# A nanobody against a DUF7684 family protein

The target, a DUF7684 family protein from *Parvularcula marina* (possibly just one domain of it): MDQLEYFHLPPGGTPPELSCQQPFAAVVVIKADISAEWRRSVSRWLVQSGCLYMMAWGTESSAWDDSVDHANLEAFDYDEIPDEHLVMTTWHDNEPLEDVLWFATNSLEHPVRKIARLILIDISTQERRIEIMNSIARSAD

The starting nanobody: EVQLVESGGGLVQAGGSLRLSCVASGIDISKYAMAWYRQPPGNERDWVATIFGRGTMYADSVKGRFTVSRDNAKNTLYLQMNSLEPEDTATYYCWDFFHRIWGQGTLVTVSS

Co-folded model of the target and the binder:
């Protein structure tokens, strides 16, 4: 997984349209206060768009983990989720973002599906592409 | 330093049950995807089960017989193995996807 696609998503904004139907992994970087209602809507979008591995970093990251898990269950009417649609979720509140980015780009594994696409969703009031790209550069080792 | 220590392996007859434990230190396992793998004698390491968030996944060969769980207060991952078959004989390993850390393994031998 050699390429990361960056998307800025301001709080309350509309999630991007993804051009590929392949499964993807997402690093969700949260550096803004957001409503639980909007978090739920973004979580549904992630699941419906084909996310299979979500790594939340930042503000209330555990709530994002829970929200995506719930969206995954909801998509299957709270019945058993088939393995090929089950979203792996993790949350990171005391690790540098560069460690999460290194894992996502170099070591990410899903036990039943190939994940060929990695996206980063930057949830913030101001776009931070340069700051985040510097974190990616620092994670190279 | 992240460490994972498996225990609970042993000799059991086919049809029997065992519960494996993996005690973690240096991480909070509630945050990460954790897995069980197994390595049958003379073979490669095979994925068995993964637990993360609210979800679990299982290899087809163990579905309905094995249950992965965790006790976050004890920082311990479990594998409940029921209806064991001789093909389940292997060294079982606990795995942390994020830190890429294996435990030392615990041997399960299923006799017919």
């Amino acid at each position: 997984m050699d390429q990361l696609e960056y998307f800025h998503l301001p709080p309350g904004g509309t999630p991007p349209e993804l051009s590929c139907q392949q499964p993807f992994a997402a690093v969700v970087v949260i550096k803004a206060d957001i409503s639980a209602e909007w978090r739920r809507s973004v979580s549904r979008w992630l699941v419906q768009s084909g996310c299979l591995y979500m790594m939340a970093w930042g503000t209330e990251s555990s709530a994002w983990d829970d929200s995506v898990d719930h969206a995954n269950l909801e998509a299957f009417d709270y019945d058993e989720i088939p393995d090929e649609h089950l979203v792996m979720t993790t949350w990171h509140d005391n690790e540098p973002l560069e460690d999460v980015l290194w894992f996502a780009t170099n070591s990410l594994e899903h036990p039943v599906r190939k994940i060929a696409r990695l996206i980063l969703i930057d949830i913030s009031t101001q776009e931070r592409r340069i700051e985040i790209m510097n974190s990616i550069a620092r994670s190279a080792d | 330093e992240v460490q994972l220590v498996e225990s609970g392996g042993g000799l059991v007859q086919a049809g029997g049950s065992l519960r494996l434990s993996c005690v973690a230190s240096g991480i909070d396992i509630s945050k990460y995807a954790m897995a069980w793998y197994r390595q049958p004698p003379g073979n490669e390491r095979d994925w068995v089960a993964t637990i993360f968030g609210r979800g679990t996944m299982y290899a087809d060969s163990v579905k309905g017989r094995f249950t992965v769980s965790r006790d976050n207060a004890k920082n311990t991952l479990y594998l409940q193995m029921n209806s064991l078959e001789p093909e389940d004989t292997a060294t079982y390993y606990c795995w942390d996807f994020f830190h890429r850390i294996w435990g030392q393994g615990t041997l399960v031998t299923v006799s017919s």

The site centres on a target strand running from Met88 to His92. Around it lie helices bearing Asp69 and Phe103, and loops carrying Asp83, Leu86, Glu95 and Pro111. The nanobody's CDR1 meets the Trp91 end of the strand, CDR2 covers the Met88 end, and CDR3 reaches toward Phe103. Numbering is sequential along each chain, with no antibody scheme applied.

The structures and binding changes described here are computational predictions, not experimental observations. Each mutant is compared with the template, meaning the best design up to that point.

## CDR1 and CDR2 along the strand

We begin with proline in place of Tyr32, a CDR1 residue that lies against the target's His92 and Glu95 and hydrogen-bonds to the latter. Predicted binding drops sharply. The mutant cannot be placed reliably on the target. Proline offers neither the broad ring nor the hydroxyl, and it may also distort the loop.

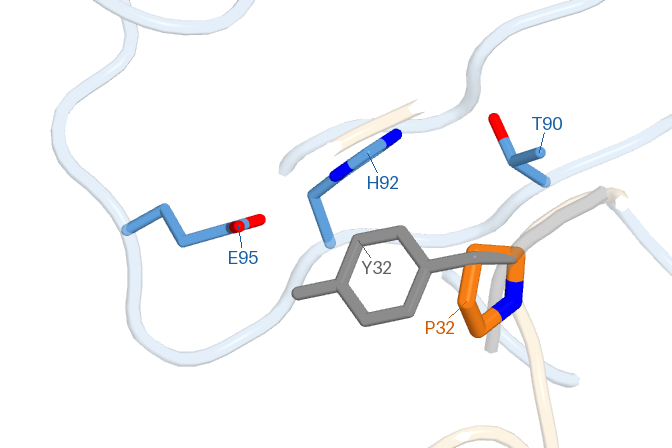
Proline (orange) in place of Tyr32 (gray), laid onto the template's pose, with the target's Thr90, His92 and Glu95 in blue. Dashes in these pictures mark polar contacts in a single prediction; the text goes by what most predictions agree on, which may be fewer bonds.

Histidine in place of Phe52 alters a CDR2 ring that rests on the target's Leu86, Val87 and Met88. The substitution appears detrimental to predicted binding. Again the pose is uncertain, but histidine may suit this greasy patch poorly because it keeps a rigid ring while adding polarity.

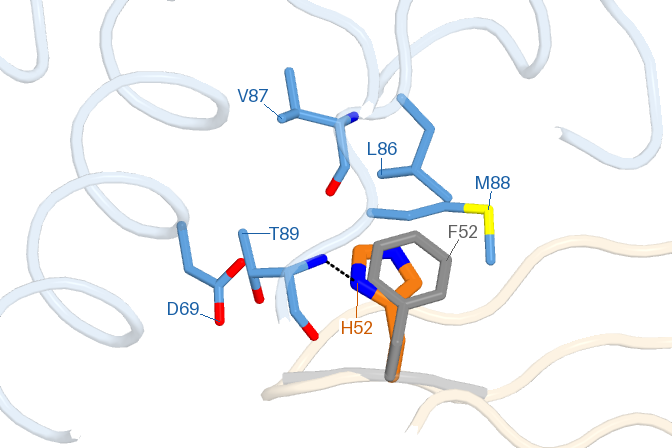
Histidine in place of Phe52, with the target's Asp69 and Leu86 to Thr89.

## CDR3 and the Phe103 helix

Next comes aspartate in place of Arg100, which leans on the target's Ser107. The result is predicted to be a looser binder than the template. No dependable pose emerges, though a short acid would plausibly lose arginine's reach and be unwelcome near the target's Glu109.

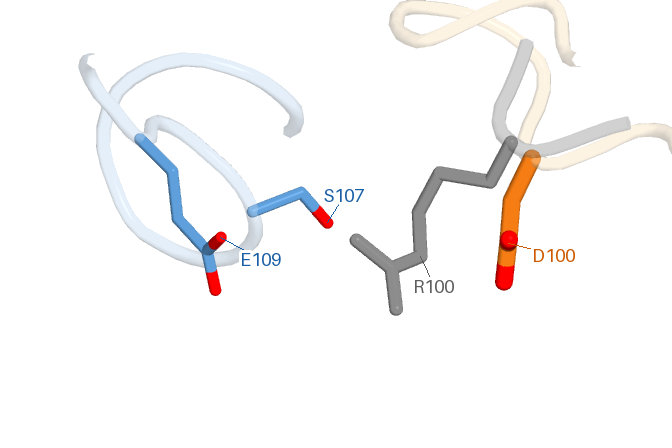
Aspartate in place of Arg100, near the target's Ser107 and Glu109.

Tyrosine in place of Phe98 adds a hydroxyl to a ring nestled among the target's His92, Glu95, Asp99, Val100 and Phe103. The prediction is a probable wash, and the template stays. The tyrosine hydrogen-bonds to Glu95 and to the backbone of Asp99 and Val100, while the binder's Tyr32 loses its packing against Glu95. The new bonds may only repay that loss and the cost of stripping water from the hydroxyl.

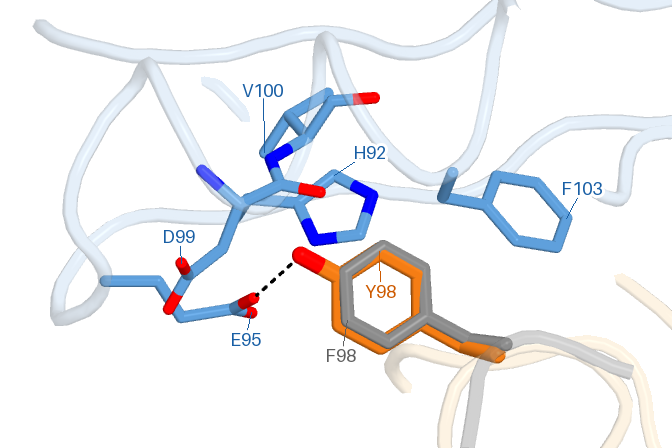
Tyrosine in place of Phe98, among the target's His92, Glu95, Asp99, Val100 and Phe103.

Next door, we have tyrosine in place of Phe97, which contacts the target's Met88 and Glu109. All told, this mutant is predicted to bind more strongly, and it becomes the template. The ring keeps Glu109 and exchanges Met88 for Phe103. No new hydrogen bond appears, so perhaps this partly polar spot simply prefers a more polar residue.

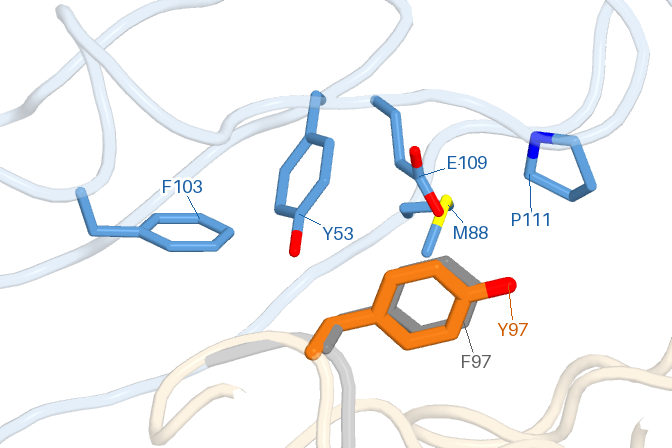
Tyrosine in place of Phe97, with the target's Tyr53, Met88, Phe103, Glu109 and Pro111.

## The CDR1 and CDR2 face

Now consider proline in place of Ala33, which only grazes the target's Tyr53, Met88 and Thr90. Modelled binding drops. Proline does settle against Met88 and Thr90, and the binder's Thr50 gains the target's Pro111. However, the binder's Met57, Tyr97 and Phe98 lose touch with the target's Met88, Glu109 and Asp99, respectively. In this template, the local gain seems to unseat other parts of the interface.

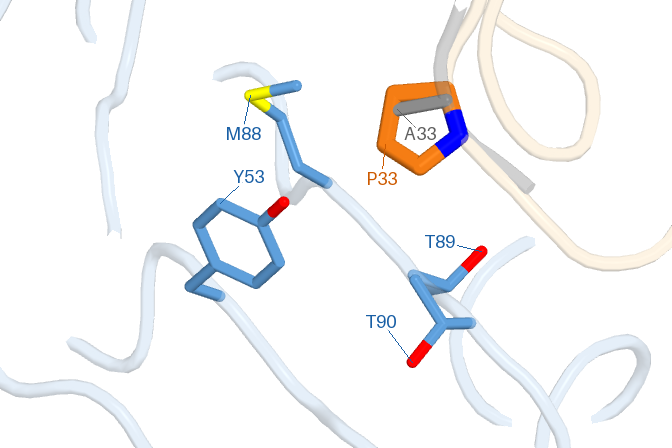
Proline in place of Ala33, facing the target's Tyr53, Met88, Thr89 and Thr90.

Alanine in place of Thr56 trims a CDR2 residue that scarcely reaches the target's Asp83 and Leu86. The substitution appears beneficial to predicted binding and is carried forward. Alanine is just as peripheral, so the contacts do not explain the gain.

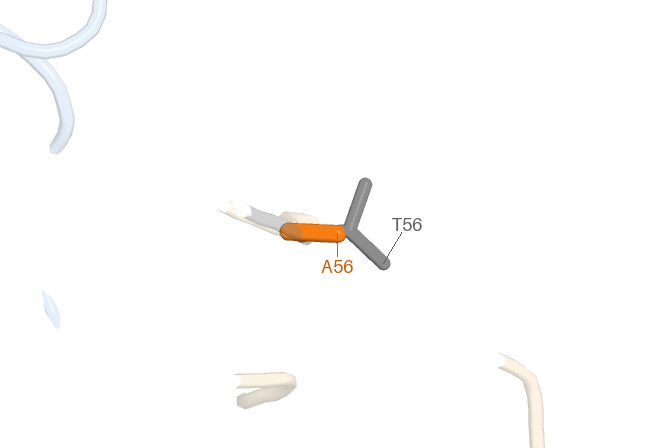
Alanine in place of Thr56, with no target residue near enough to be drawn.

Back in CDR1, we test lysine in place of Tyr32, the partner of the target's His92 and Glu95. This is predicted to be a much looser binder than the template. It has no trustworthy pose, although lysine could in principle pair with Glu95. Taken with the proline mutant, this suggests that the position needs tyrosine's ring, its hydroxyl or both.

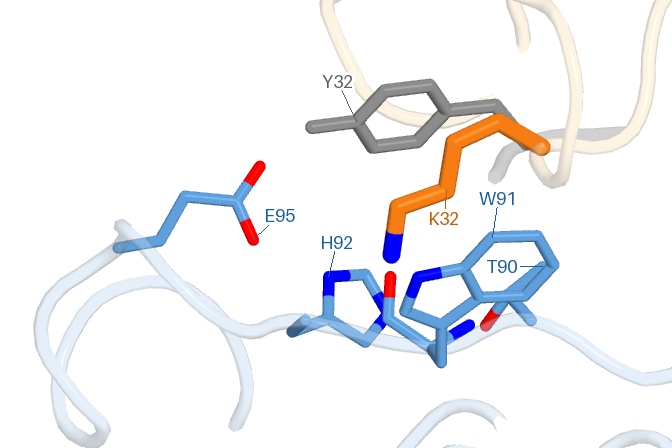
Lysine in place of Tyr32, laid onto the template's pose beside the target's Thr90, Trp91, His92 and Glu95.

Threonine in place of Phe52 removes the ring from the target's Leu86, Val87 and Met88. The prediction is a probable improvement, and this is the new template. Threonine keeps the Met88 contact and hydrogen-bonds to the backbone of the target's Thr89, while the binder's Tyr58 gains a backbone hydrogen bond to the target's Asp83. A small side chain probably lets CDR2 sit closer, with a hydroxyl positioned for the strand in a way that histidine's polar atoms may not be.

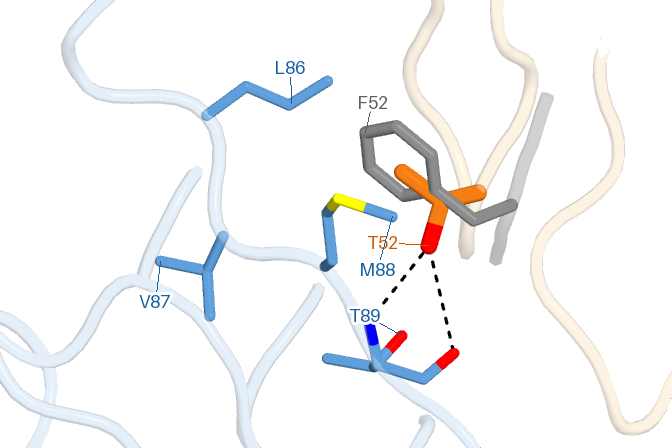
Threonine in place of Phe52, against the target's Leu86, Val87, Met88 and Thr89.

## The surface around the target's Met88

We turn to aspartate in place of Tyr97, which in the current template lies against the target's Met88 and Glu109. Overall, the mutant is expected to bind more strongly, and it takes over as the template. Aspartate gives up that packing and hydrogen-bonds to the target's Tyr53, while the binder's Phe98 loses contact with the target's Glu95 and Asp99. A well-placed polar partner for Tyr53 is apparently worth more here than aromatic bulk.

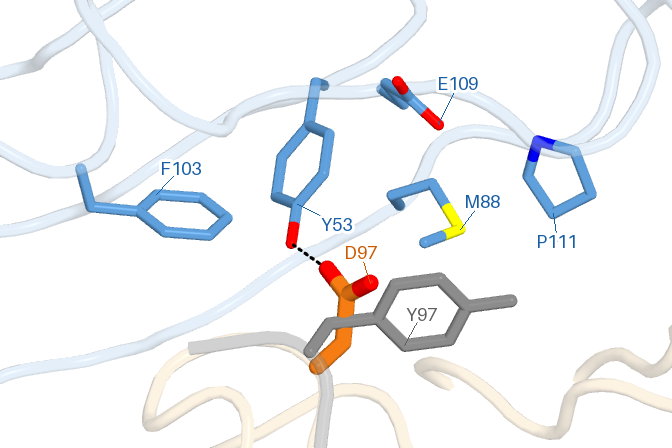
Aspartate in place of Tyr97, with the target's Tyr53, Met88, Phe103, Glu109 and Pro111.

Valine in place of Thr50 swaps a hydroxyl for a methyl on a residue touching the target's Met88 and Pro111. Predicted binding falls. Despite being more hydrophobic, valine makes only glancing contact with them. The binder's Trp47 also loses the target's Val112, although its Ser30 gains a backbone hydrogen bond to the target's Trp91. The binder seems to shift slightly, for reasons the contacts leave unclear.

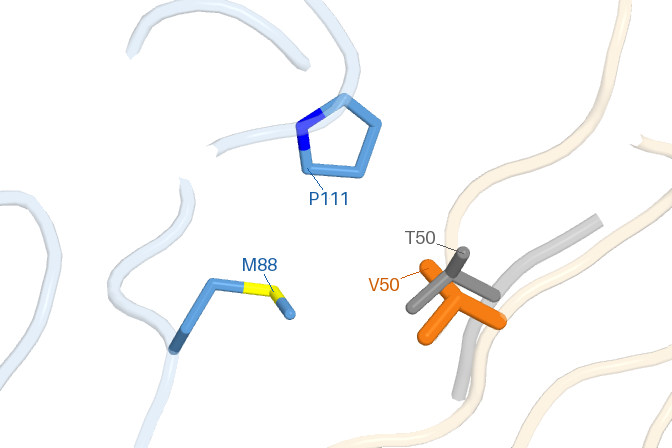
Valine in place of Thr50, beside the target's Met88 and Pro111.

The next mutant combines proline in place of Ala33 with phenylalanine in place of Arg54. The alanine only brushes the target's Tyr53 and Met88 to Thr90, and the arginine lies along the target's Asp69 and Leu73. The pair appears beneficial to predicted binding, and both enter the template.

Pro33 now fits against Met88, Thr89 and Thr90, Phe54 adds the target's His70 to the arginine's contacts, and the binder's Tyr32 gains Thr90. Both rings plausibly improve the fit, but neither can take the credit alone. Proline by itself was unfavorable earlier, and the template has since changed at positions 52, 56 and 97.

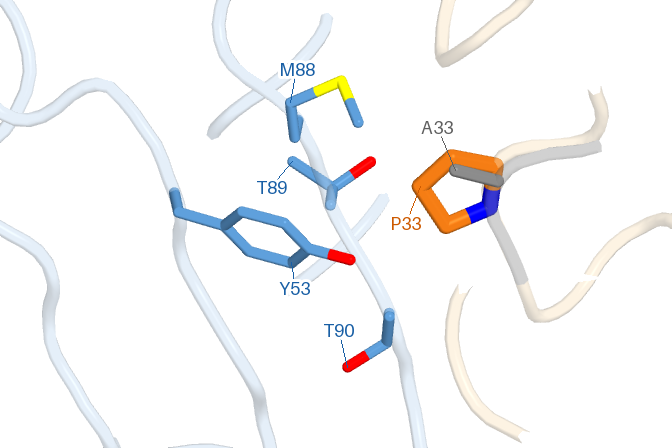
Proline in place of Ala33 in the double mutant, with the target's Tyr53, Met88, Thr89 and Thr90.

## CDR3 and the target's helix and strand

Here we evaluate phenylalanine in place of Arg100, which by now lies against the target's Phe103 and Ser107 and hydrogen-bonds to the Ser107 backbone. The mutant is predicted to bind more loosely than the template. Only the packing against Ser107 survives, and the bond from the binder's Tyr58 to the target's Asp83 also disappears. The likely problem is that phenylalanine cannot donate a hydrogen bond.

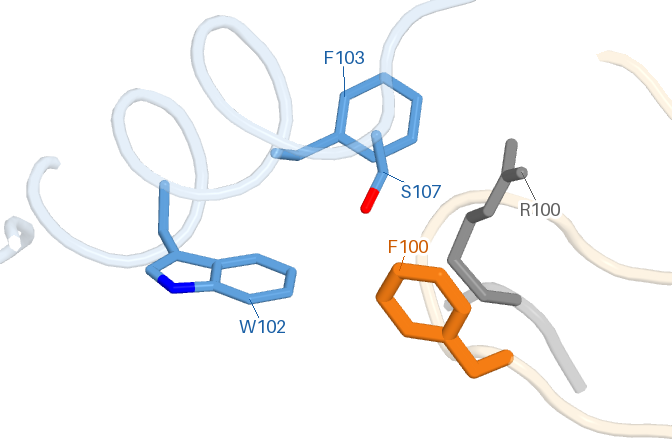
Phenylalanine in place of Arg100, near the target's Trp102, Phe103 and Ser107.

Aspartate in place of Arg100 returns on this later template, where arginine holds those same contacts with Phe103 and Ser107. The prediction is a probable impairment. Aspartate makes no persistent contact with the target, though the binder's Asp97 picks up Phe103. It seems too short, and a carboxylate cannot donate to a backbone carbonyl.

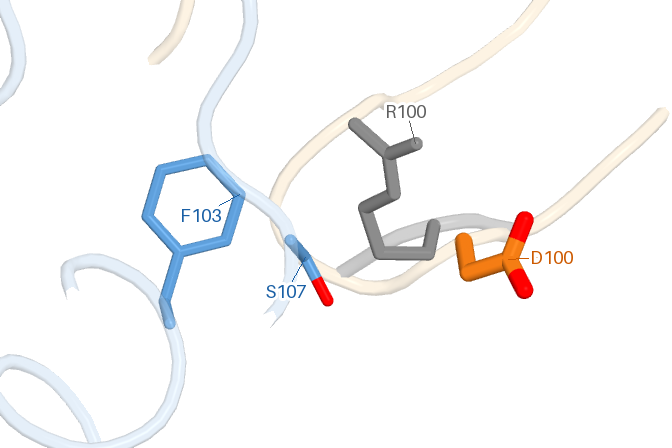
Aspartate in place of Arg100, with the target's Phe103 and Ser107.

Another double mutant has methionine in place of Thr52 and valine in place of Asp97. The threonine touches the target's Leu86 and Met88 and bonds to its Thr89 backbone, and the aspartate bonds to its Tyr53. Altogether, this mutant is predicted to bind far more weakly.

Met52 retains Leu86 and Met88, and Val97 finds the target's Phe103, but both hydrogen bonds are gone. The binder's Tyr32, Thr50 and Tyr58 also lose the target's Thr90, Met88 and Asp83, respectively. Hydrophobic contact seems a poor substitute for these polar links, though the blame cannot be divided between the substitutions.

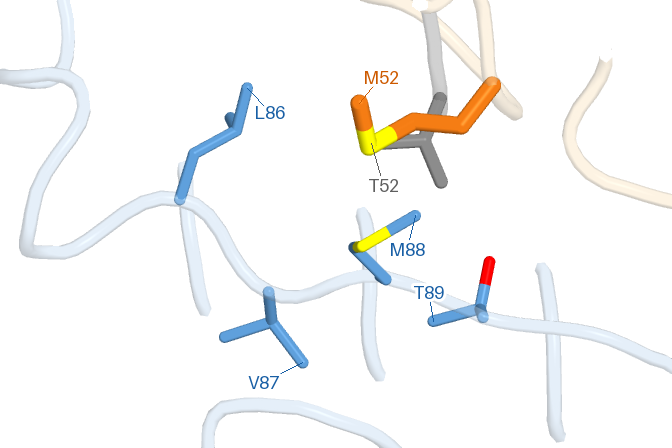
Methionine in place of Thr52 in the double mutant, with the target's Leu86, Val87, Met88 and Thr89.

We also try lysine in place of Arg100, the partner of the target's Phe103 and Ser107. Modelled binding holds steady, and the template keeps arginine. Lysine reproduces both the packing and the bond to the Ser107 backbone. A long chain ending in a positively charged donor thus seems to be what matters.

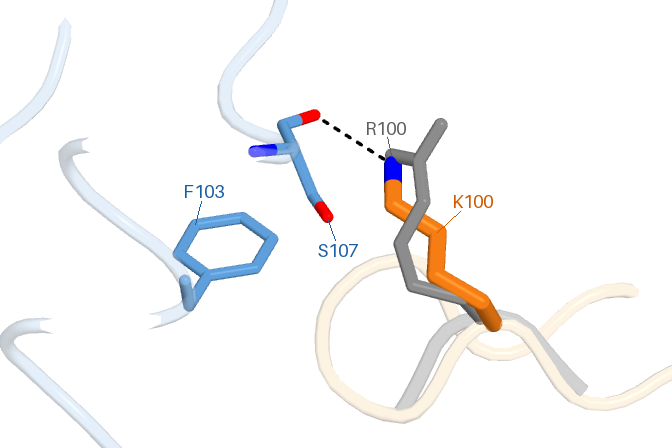
Lysine in place of Arg100, against the target's Phe103 and Ser107.

Isoleucine in place of Phe98 replaces the ring that sits among the target's His92, Val100 and Phe103. This appears detrimental to predicted binding. Isoleucine keeps Phe103 and gains the target's Thr90, but loses His92 and Val100. Since tyrosine was tolerated, spanning this pocket probably takes an aromatic ring.

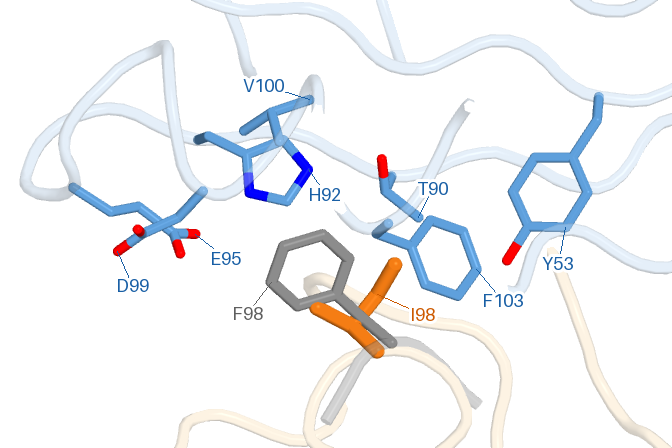
Isoleucine in place of Phe98, with the target's Tyr53, Thr90, His92, Glu95, Asp99, Val100 and Phe103.

## What the target wants

The best design overall is the template carrying Pro33, Thr52, Phe54, Ala56 and Asp97. It is predicted to bind far better than the starting nanobody, with a confidently modelled interface.

Its sequence: EVQLVESGGGLVQAGGSLRLSCVASGIDISKYPMAWYRQPPGNERDWVATITGFGAMYADSVKGRFTVSRDNAKNTLYLQMNSLEPEDTATYYCWDDFHRIWGQGTLVTVSS

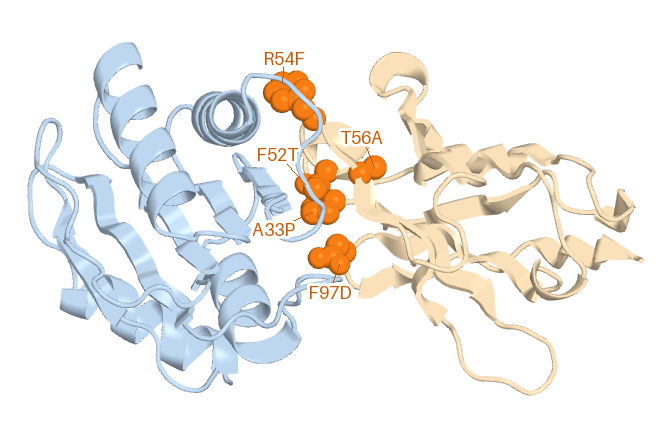
The final complex, with the target in pale blue, the binder in pale orange and the side chains that differ from the start as orange spheres.

The predictions favor aromatic rings on either side of the target's His92: tyrosine at binder position 32, bonded to the target's Glu95, and phenylalanine or tyrosine at 98. They favor compact polar residues near the strand, with Thr50 against the target's Met88 and Pro111, Thr52 bonded to its Thr89 backbone, and Asp97 bonded to its Tyr53. Position 100 does best with arginine or lysine reaching the target's Ser107 backbone. Pro33 and Phe54 are supported only as a pair, and Ala56 helps for no evident reason.

Other modelled contacts persist from start to finish but were never tested by substitution. The binder's Lys31 pairs backbones with the target's Trp91 and forms a salt bridge with its Asp93, and the binder's Lys63 forms another with Asp83. The binder's Trp47 and Met57 cover the target's Pro111 loop.

The predictions argue against proline or lysine at 32, valine at 50, histidine at 52, isoleucine at 98, and aspartate or phenylalanine at 100. Above all, they discourage trading the polar pair at 52 and 97 for hydrophobic side chains.